Q: The target is the DUF6415 family natural product biosynthesis protein from unclassified Streptomyces, and the binder is a 64-residue minibinder.
Target sequence: MNVTPQPGHQRQQSSETAPLDTALMADTVKRALRALDCVPVPRPDTVQTLTSLLKGHIALLLSELRPVLDTMDRGSLEWGRAKVQYNNARALLDSDQTRGLSSAVARLADLARTCNNLMNDHFTVTD
Starting binder sequence: SIEKIKRKIAKTQIQIYLNYLYIEDLLKSGKASKEELKEARKNLLKAADKNEELFDKLIEMRKQ

The predicted pose of the binder on its target:
Amino acid sequence: MNVTPQPGHQRQQSSETAPLDTALMADTVKRALRALDCVPVPRPDTVQTLTSLLKGHIALLLSELRPVLDTMDRGSLEWGRAKVQYNNARALLDSDQTRGLSSAVARLADLARTCNNLMNDHFTVTD
Amino acid sequence: SIEKIKRKIAKTQIQIYLNYLYIEDLLKSGKASKEELKEARKNLLKAADKNEELFDKLIEMRKQ
């Protein structure tokens, strides 16, 4: 069970994995959703900052999900669902920055949804 | 080309998703034979393996 880690928490790699800060990731998703509701449009610097944060979060989630995938029964239903999510997220991270604020906002929305889905499906720290 | 590989990646991701949905439907029906499930599993794995190959190739091409 991982509640938001406290500052100074042990981060040694000797215990297999370091805990993910899913509370921070959830906060970033919430900030992105609020920015997407901004009228008339969110500020470009806000879009850029949240995009960078979400890309980092998704990269961490994928690095933690990869060994989980490796332990699953390949070809099972559970594995197939996780594989689809993993590959879609990987493709989203690899996409080039598009021109124009409208495209950047759309990509921000995709990043936020992807980050949220990865967290909730595989790394939920409720309770 | 990078764009051609990206199109192939998208195609294999669709193939993985369709195979995932097919397996889900077979299991929900309660009537799928073991052979149908094995064949569906084989198809899912084939698509996933190809998709992984394509991602590896894309990563190498982006290193330049």
All structures and outcomes discussed here are computed predictions; none has been measured in the laboratory. "The parent sequence" means the best design so far. With respect to the target, is the R62Q variant, altered in the binder's helix 2, predicted to improve on it?

A: No, a step backward is predicted. In the parent sequence, binder Arg62 lies against target Asp94 and forms a salt bridge with target Asp96. Glutamine is polar but uncharged, so it cannot form that salt bridge, which probably explains the loss. The model doesn't place Gln62 clearly enough to read any new contacts. Arg62 stays.

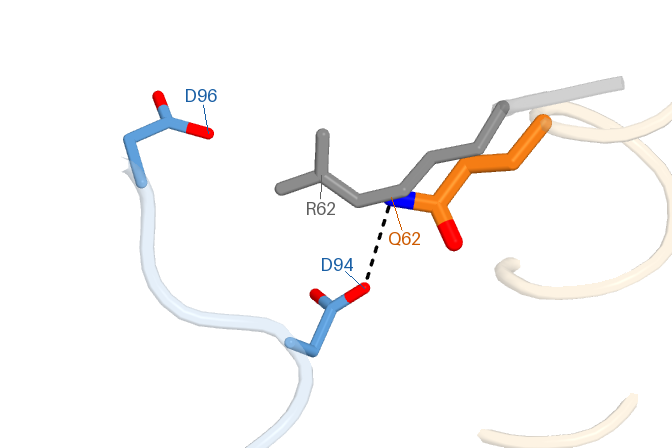
Close-up of R62Q near target residues Asp94 and Asp96, with the old side chain in gray, the new one in orange and the target in blue. Only one of the repeated predictions is pictured each time, with dashes for its possible hydrogen bonds; the text follows the consensus of the predictions, so the two can differ.

Q: Were the binder to carry E24R in helix 1 and N51T in helix 2 together, how would it fare against the target relative to the parent sequence?

A: Likely better, by a plain margin. Binder residue 24 rests on target Leu77 both before and after the substitution. At position 51, asparagine's hydrogen bond to target Asn87 gives way to simple packing of threonine on the same residue. Elsewhere, binder Tyr20 loses its contact with target Gly80. These changes don't explain the predicted gain, and because the substitutions came together, neither can be credited alone. Both are carried forward.

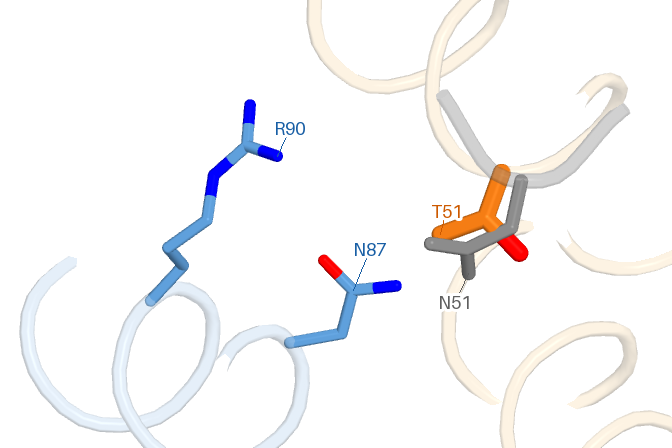
Close-up of N51T, with target residues Asn87 and Arg90.

Q: Would R41G, in helix 2, disrupt binding to the target?

A: Yes, severe disruption is predicted. Binder Arg41 does several jobs: it forms a salt bridge with target Asp73, hydrogen-bonds to the backbone of target Arg74 and packs on target Gly75. Glycine has no side chain to do any of this, which likely accounts for the fall. No reliable placement emerges for the new residue. The parent sequence keeps Arg41.

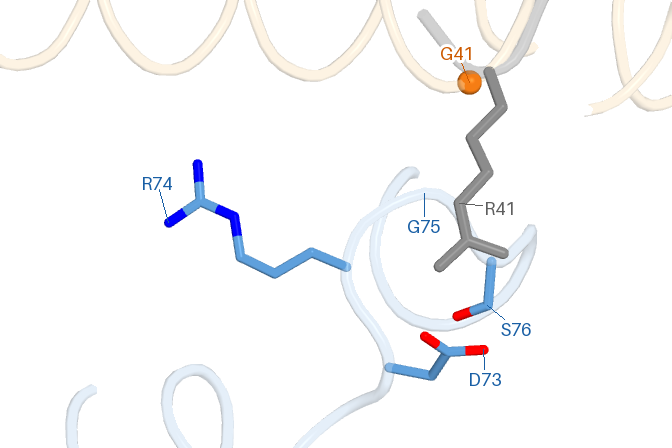
Close-up of R41G, with target residues Asp73, Arg74, Gly75 and Ser76.

Q: Could you give me your verdict on K6N in helix 1 combined with L44F in helix 2: a help, a hindrance, or neither for binding the target?

A: A hindrance, and a large one by prediction. Binder Lys6 forms salt bridges with target Asp94 and Asp96, while binder Leu44 packs on target Gly75 and Trp79. Asparagine gives up the positive charge, and phenylalanine puts a bulkier ring where leucine was. Either change could plausibly hurt, but this variant cannot separate them, and the model settles on no clear position for either new side chain. Neither substitution is kept.

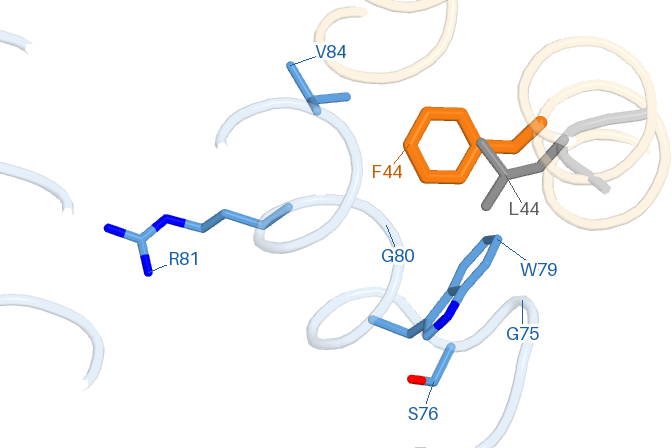
Close-up of L44F, with target residues Gly75, Ser76, Trp79, Gly80, Arg81 and Val84.

Q: What's the verdict on I23W, in helix 1?

A: Unfavourable, with much weaker binding predicted. Binder Ile23 packs on target Leu77, one nonpolar side chain against another. Tryptophan leaves Leu77 and turns up at target Gly75, packing there and hydrogen-bonding to its backbone, while binder Tyr20 regains Gly80. The new contacts evidently don't compensate; perhaps tryptophan is simply too large to keep isoleucine's place beside Leu77. The parent sequence retains Ile23.

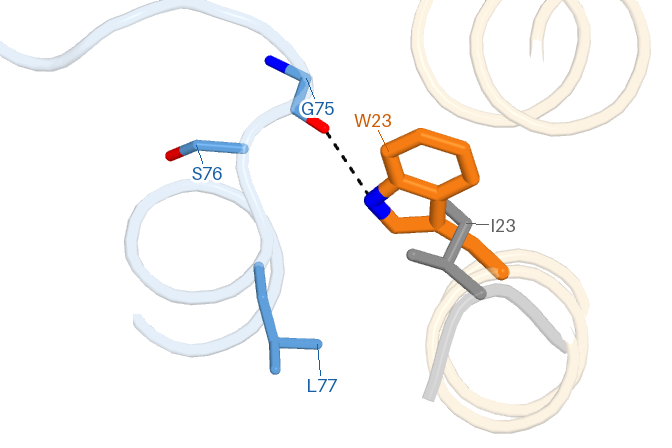
Close-up of I23W, with target residues Gly75, Ser76 and Leu77.

Q: Is the A48V variant, changed in helix 2, going to bind the target worse?

A: Yes, far worse, according to the prediction. Binder Ala48 is a small residue packed on target Trp79. Valine is also nonpolar, so the likelier problem is its extra bulk in a tight spot. That remains an inference, since the model offers no trustworthy position for Val48. Alanine stays.

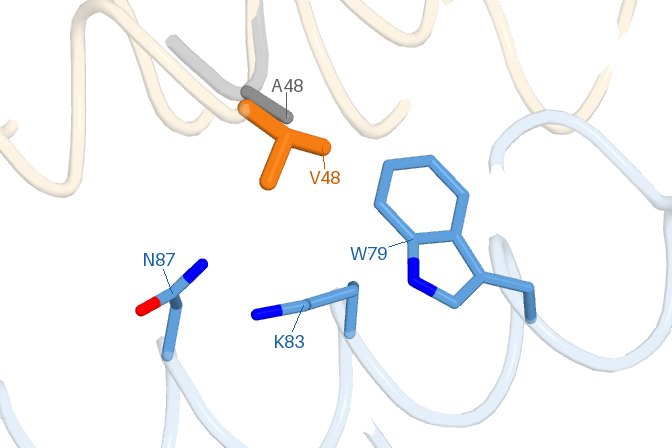
Close-up of A48V, with target residues Trp79, Lys83 and Asn87.

Q: With respect to the target, is the L58F variant, also in helix 2, predicted to be an improvement on the parent sequence?

A: No, a large step backward is expected. Binder Leu58 only grazes target Asp94, whereas phenylalanine packs against it. That gain comes with losses nearby: binder Thr51 no longer touches target Asn87, and binder Arg62 loses its salt bridge with Asp94. The larger ring may be disturbing its neighbours, trading a charge pairing for a nonpolar contact with an acidic residue. Leu58 remains.

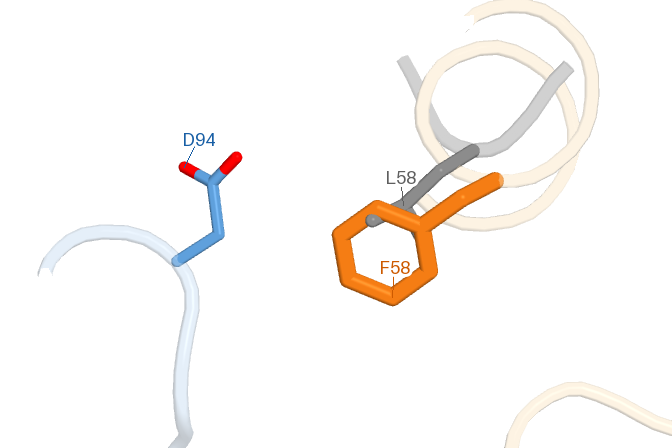
Close-up of L58F, with target residue Asp94.

Q: Were the binder to carry Q13I, in helix 1, how would it fare against the target relative to the parent sequence?

A: Likely much worse. Binder Gln13 packs on target Asn87 and hydrogen-bonds to target Asn88. Isoleucine cannot hydrogen-bond through its side chain, so it is probably a poor partner for these two polar asparagines. Its own position is not predicted with confidence. Gln13 is retained.

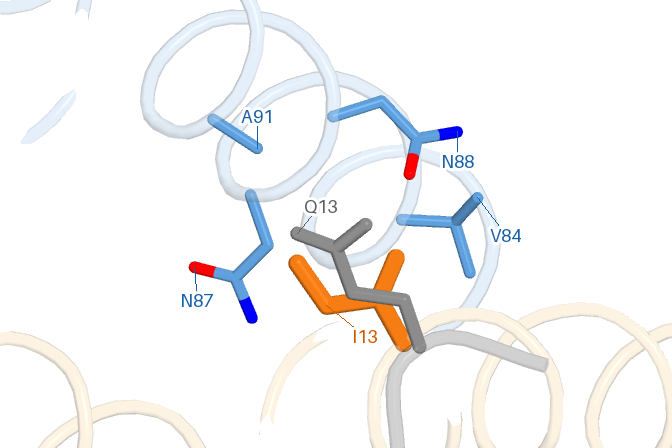
Close-up of Q13I laid onto the earlier design's pose, with target residues Val84, Asn87, Asn88 and Ala91.

Q: Would K6R, in helix 1, disrupt binding to the target?

A: No, it is predicted to enhance binding, by a plain margin. Binder Lys6 already forms salt bridges with target Asp94 and Asp96. Arginine keeps both and adds a hydrogen bond to the backbone of Asp94. Preserving the positive charge while gaining a contact is a reasonable explanation for the improvement. Arg6 joins the parent sequence.

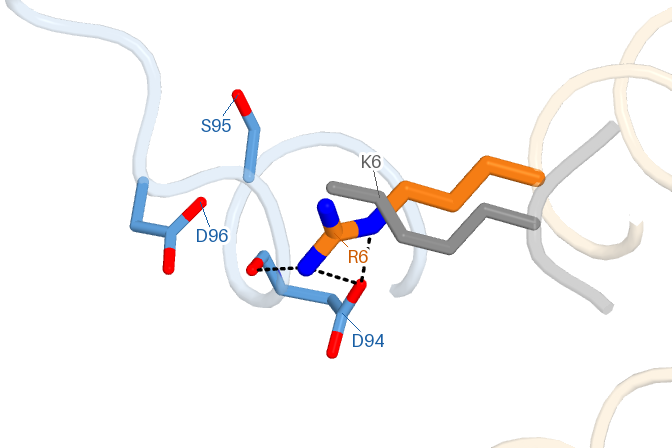
Close-up of K6R, with target residues Asp94, Ser95 and Asp96.

Q: Could you give me your verdict on R41L, in helix 2: a help, a hindrance, or neither for binding the target?

A: A hindrance, again a large one by prediction. Arg41's salt bridge with target Asp73 and its hydrogen bond to the backbone of target Arg74 both depend on a polar, charged side chain. Leucine has bulk that glycine lacked, yet it also does badly, which suggests that filling space is not enough here. The model finds no dependable placement for Leu41. Arg41 stays.

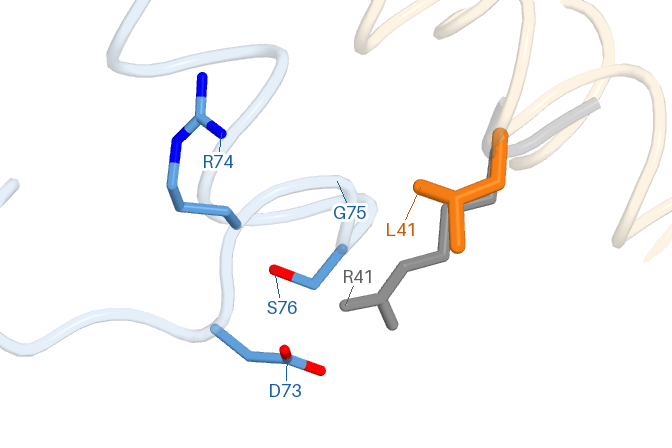
Close-up of R41L laid onto the earlier design's pose, with target residues Asp73, Arg74, Gly75 and Ser76.

Q: What's the verdict on Q13R, in helix 1?

A: Favourable: binding is predicted to improve plainly. In the current parent sequence, binder Gln13 hydrogen-bonds to target Asn87, Asn88 and the backbone of Val84, and packs on Asn87. Arginine keeps only the hydrogen bond to Asn88, but packs across Asn87, Asn88 and Ala91. Elsewhere, binder Tyr20 touches target Gly80, Ala48 reaches Lys83, and Glu52 gains a salt bridge with Arg66. The longer side chain's broader packing may outweigh the lost hydrogen bonds. Arg13 is carried forward.

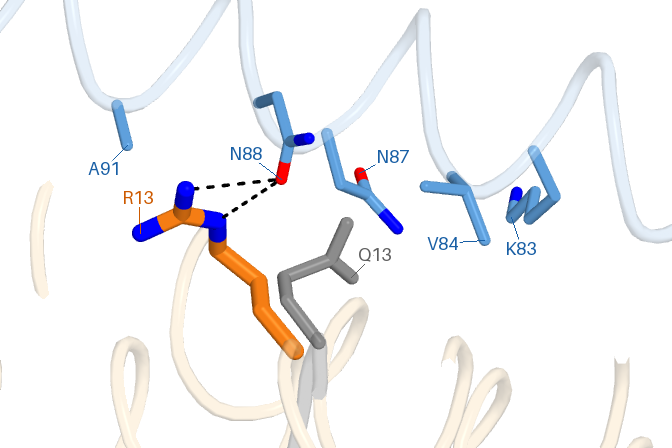
Close-up of Q13R, with target residues Lys83, Val84, Asn87, Asn88 and Ala91.

Q: Is the variant with Y17S in helix 1 and E52S in helix 2 going to bind the target worse?

A: Yes, far worse, the prediction says. Binder Tyr17 packs on target Val84, and binder Glu52 forms salt bridges with target Arg66, Lys83 and Arg90. The serines barely reach Val84 and Lys83 respectively, the binder shifts in its predicted pose, and Leu58 loses target Asp94. Losing an aromatic ring and a negative charge could each do harm, but their shares can't be separated here. Both original residues stay.

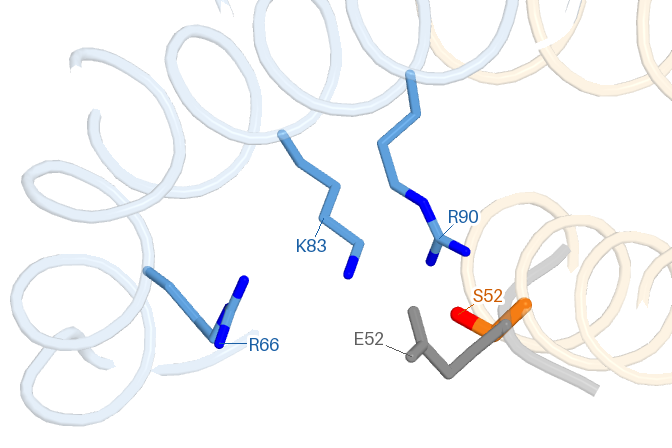
Close-up of E52S, with target residues Arg66, Lys83 and Arg90.

Q: With respect to the target, is the I16S variant, in helix 1, predicted to be an improvement on the parent sequence?

A: No, a large step backward is predicted. Binder Ile16 packs on target Val84, a nonpolar pairing. Serine is smaller and polar, so it likely gives up much of that contact, though the model leaves its position uncertain. The parent sequence keeps Ile16.

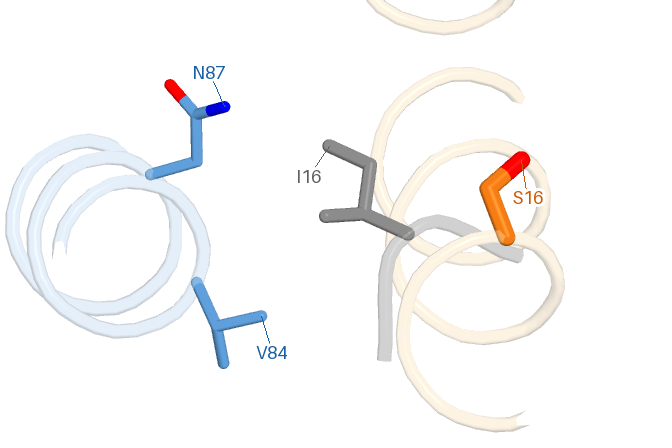
Close-up of I16S laid onto the earlier design's pose, with target residues Val84 and Asn87.

Q: Were the binder to carry E52P, in helix 2, how would it fare against the target relative to the parent sequence?

A: Likely far worse. Proline removes the negative charge that pairs binder Glu52 with target Arg66, Lys83 and Arg90. It also tends to break helices, so the result may reflect a damaged helix as well as lost salt bridges. With no confident placement for Pro52, the two causes can't be told apart. Glu52 remains.

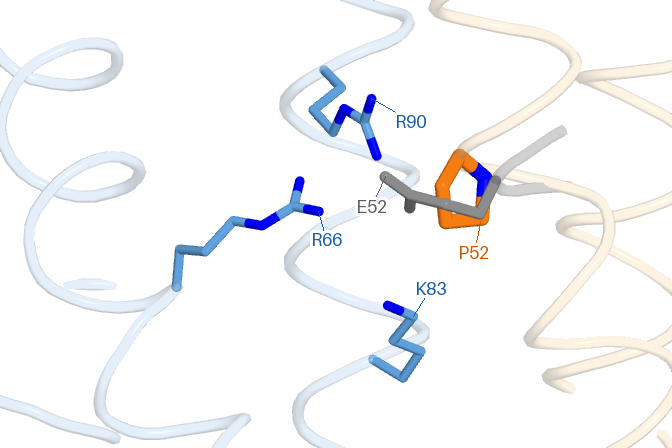
Close-up of E52P laid onto the earlier design's pose, with target residues Arg66, Lys83 and Arg90.

Q: Would R13A, in helix 1, disrupt binding to the target?

A: Yes, strong disruption is predicted. Binder Arg13 packs on target Asn87, Asn88 and Ala91 and hydrogen-bonds to Asn88. Alanine is left with a faint touch on Asn88, and binder Glu52 loses its salt bridge with target Arg66. The short side chain probably can't span this surface. Arg13 is kept.

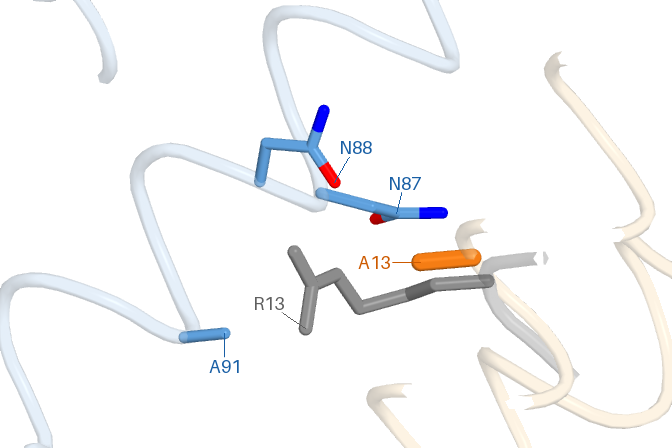
Close-up of R13A, with target residues Asn87, Asn88 and Ala91.

Q: Could you give me your verdict on L44V, in helix 2: a help, a hindrance, or neither for binding the target?

A: A hindrance, of plain size, by prediction. Both leucine and valine pack on target Gly75 and Trp79, so the listed contacts don't explain the drop. Valine is slightly smaller and may fill the space less well, but that is only a guess. Leu44 stays.

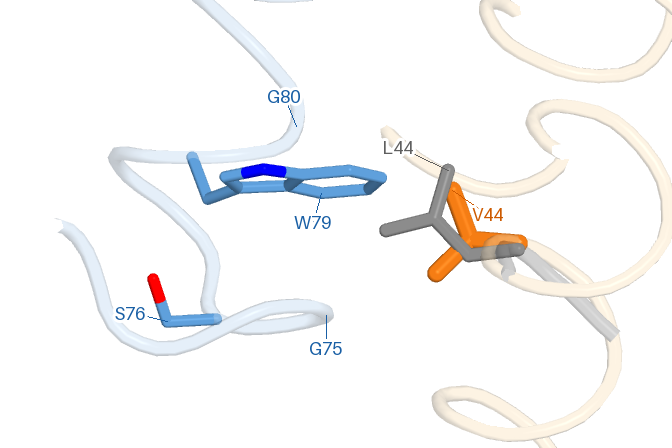
Close-up of L44V, with target residues Gly75, Ser76, Trp79 and Gly80.

Q: Which design is the overall best, and how does it compare with the start?

A: It is the parent sequence as it now stands, carrying K6R, Q13R, E24R and N51T, and it is predicted to be far better than the starting design.
Best binder sequence: SIEKIRRKIAKTRIQIYLNYLYIRDLLKSGKASKEELKEARKNLLKAADKTEELFDKLIEMRKQ

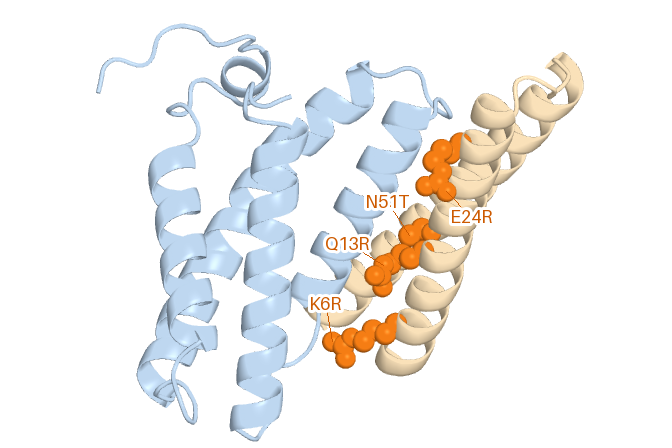
The whole final complex, with the target in pale blue, the binder in pale orange and the side chains that differ from the start as orange spheres.

Q: What, then, does this target want from a binder?

A: The predictions favor matching its charges first. Target Asp73, Asp94 and Asp96 call for positive side chains: arginine at binder positions 41 and 62, and arginine over lysine at 6. Target Arg66, Lys83 and Arg90 suit an acid at 52, though serine was tried there only alongside Y17S, and proline may also have harmed the helix.

Between these charges, the predictions favor well-fitted nonpolar contacts: isoleucine at 16 against target Val84, isoleucine at 23 against Leu77, leucine at 44 and small alanine at 48 beside Trp79. Position 13 favors a long side chain that can both pack and hydrogen-bond along Asn87 and Asn88; arginine looks better than glutamine, and isoleucine and alanine look poor. Arg24 and Thr51 are worth keeping as a pair, their separate merits unknown.

What to avoid is neutralizing the charged positions, or adding bulk at 23, 48 or 58. Nor is a new contact proof of progress: the larger side chains at 23 and 58 each gained one, and both variants are predicted to bind far worse.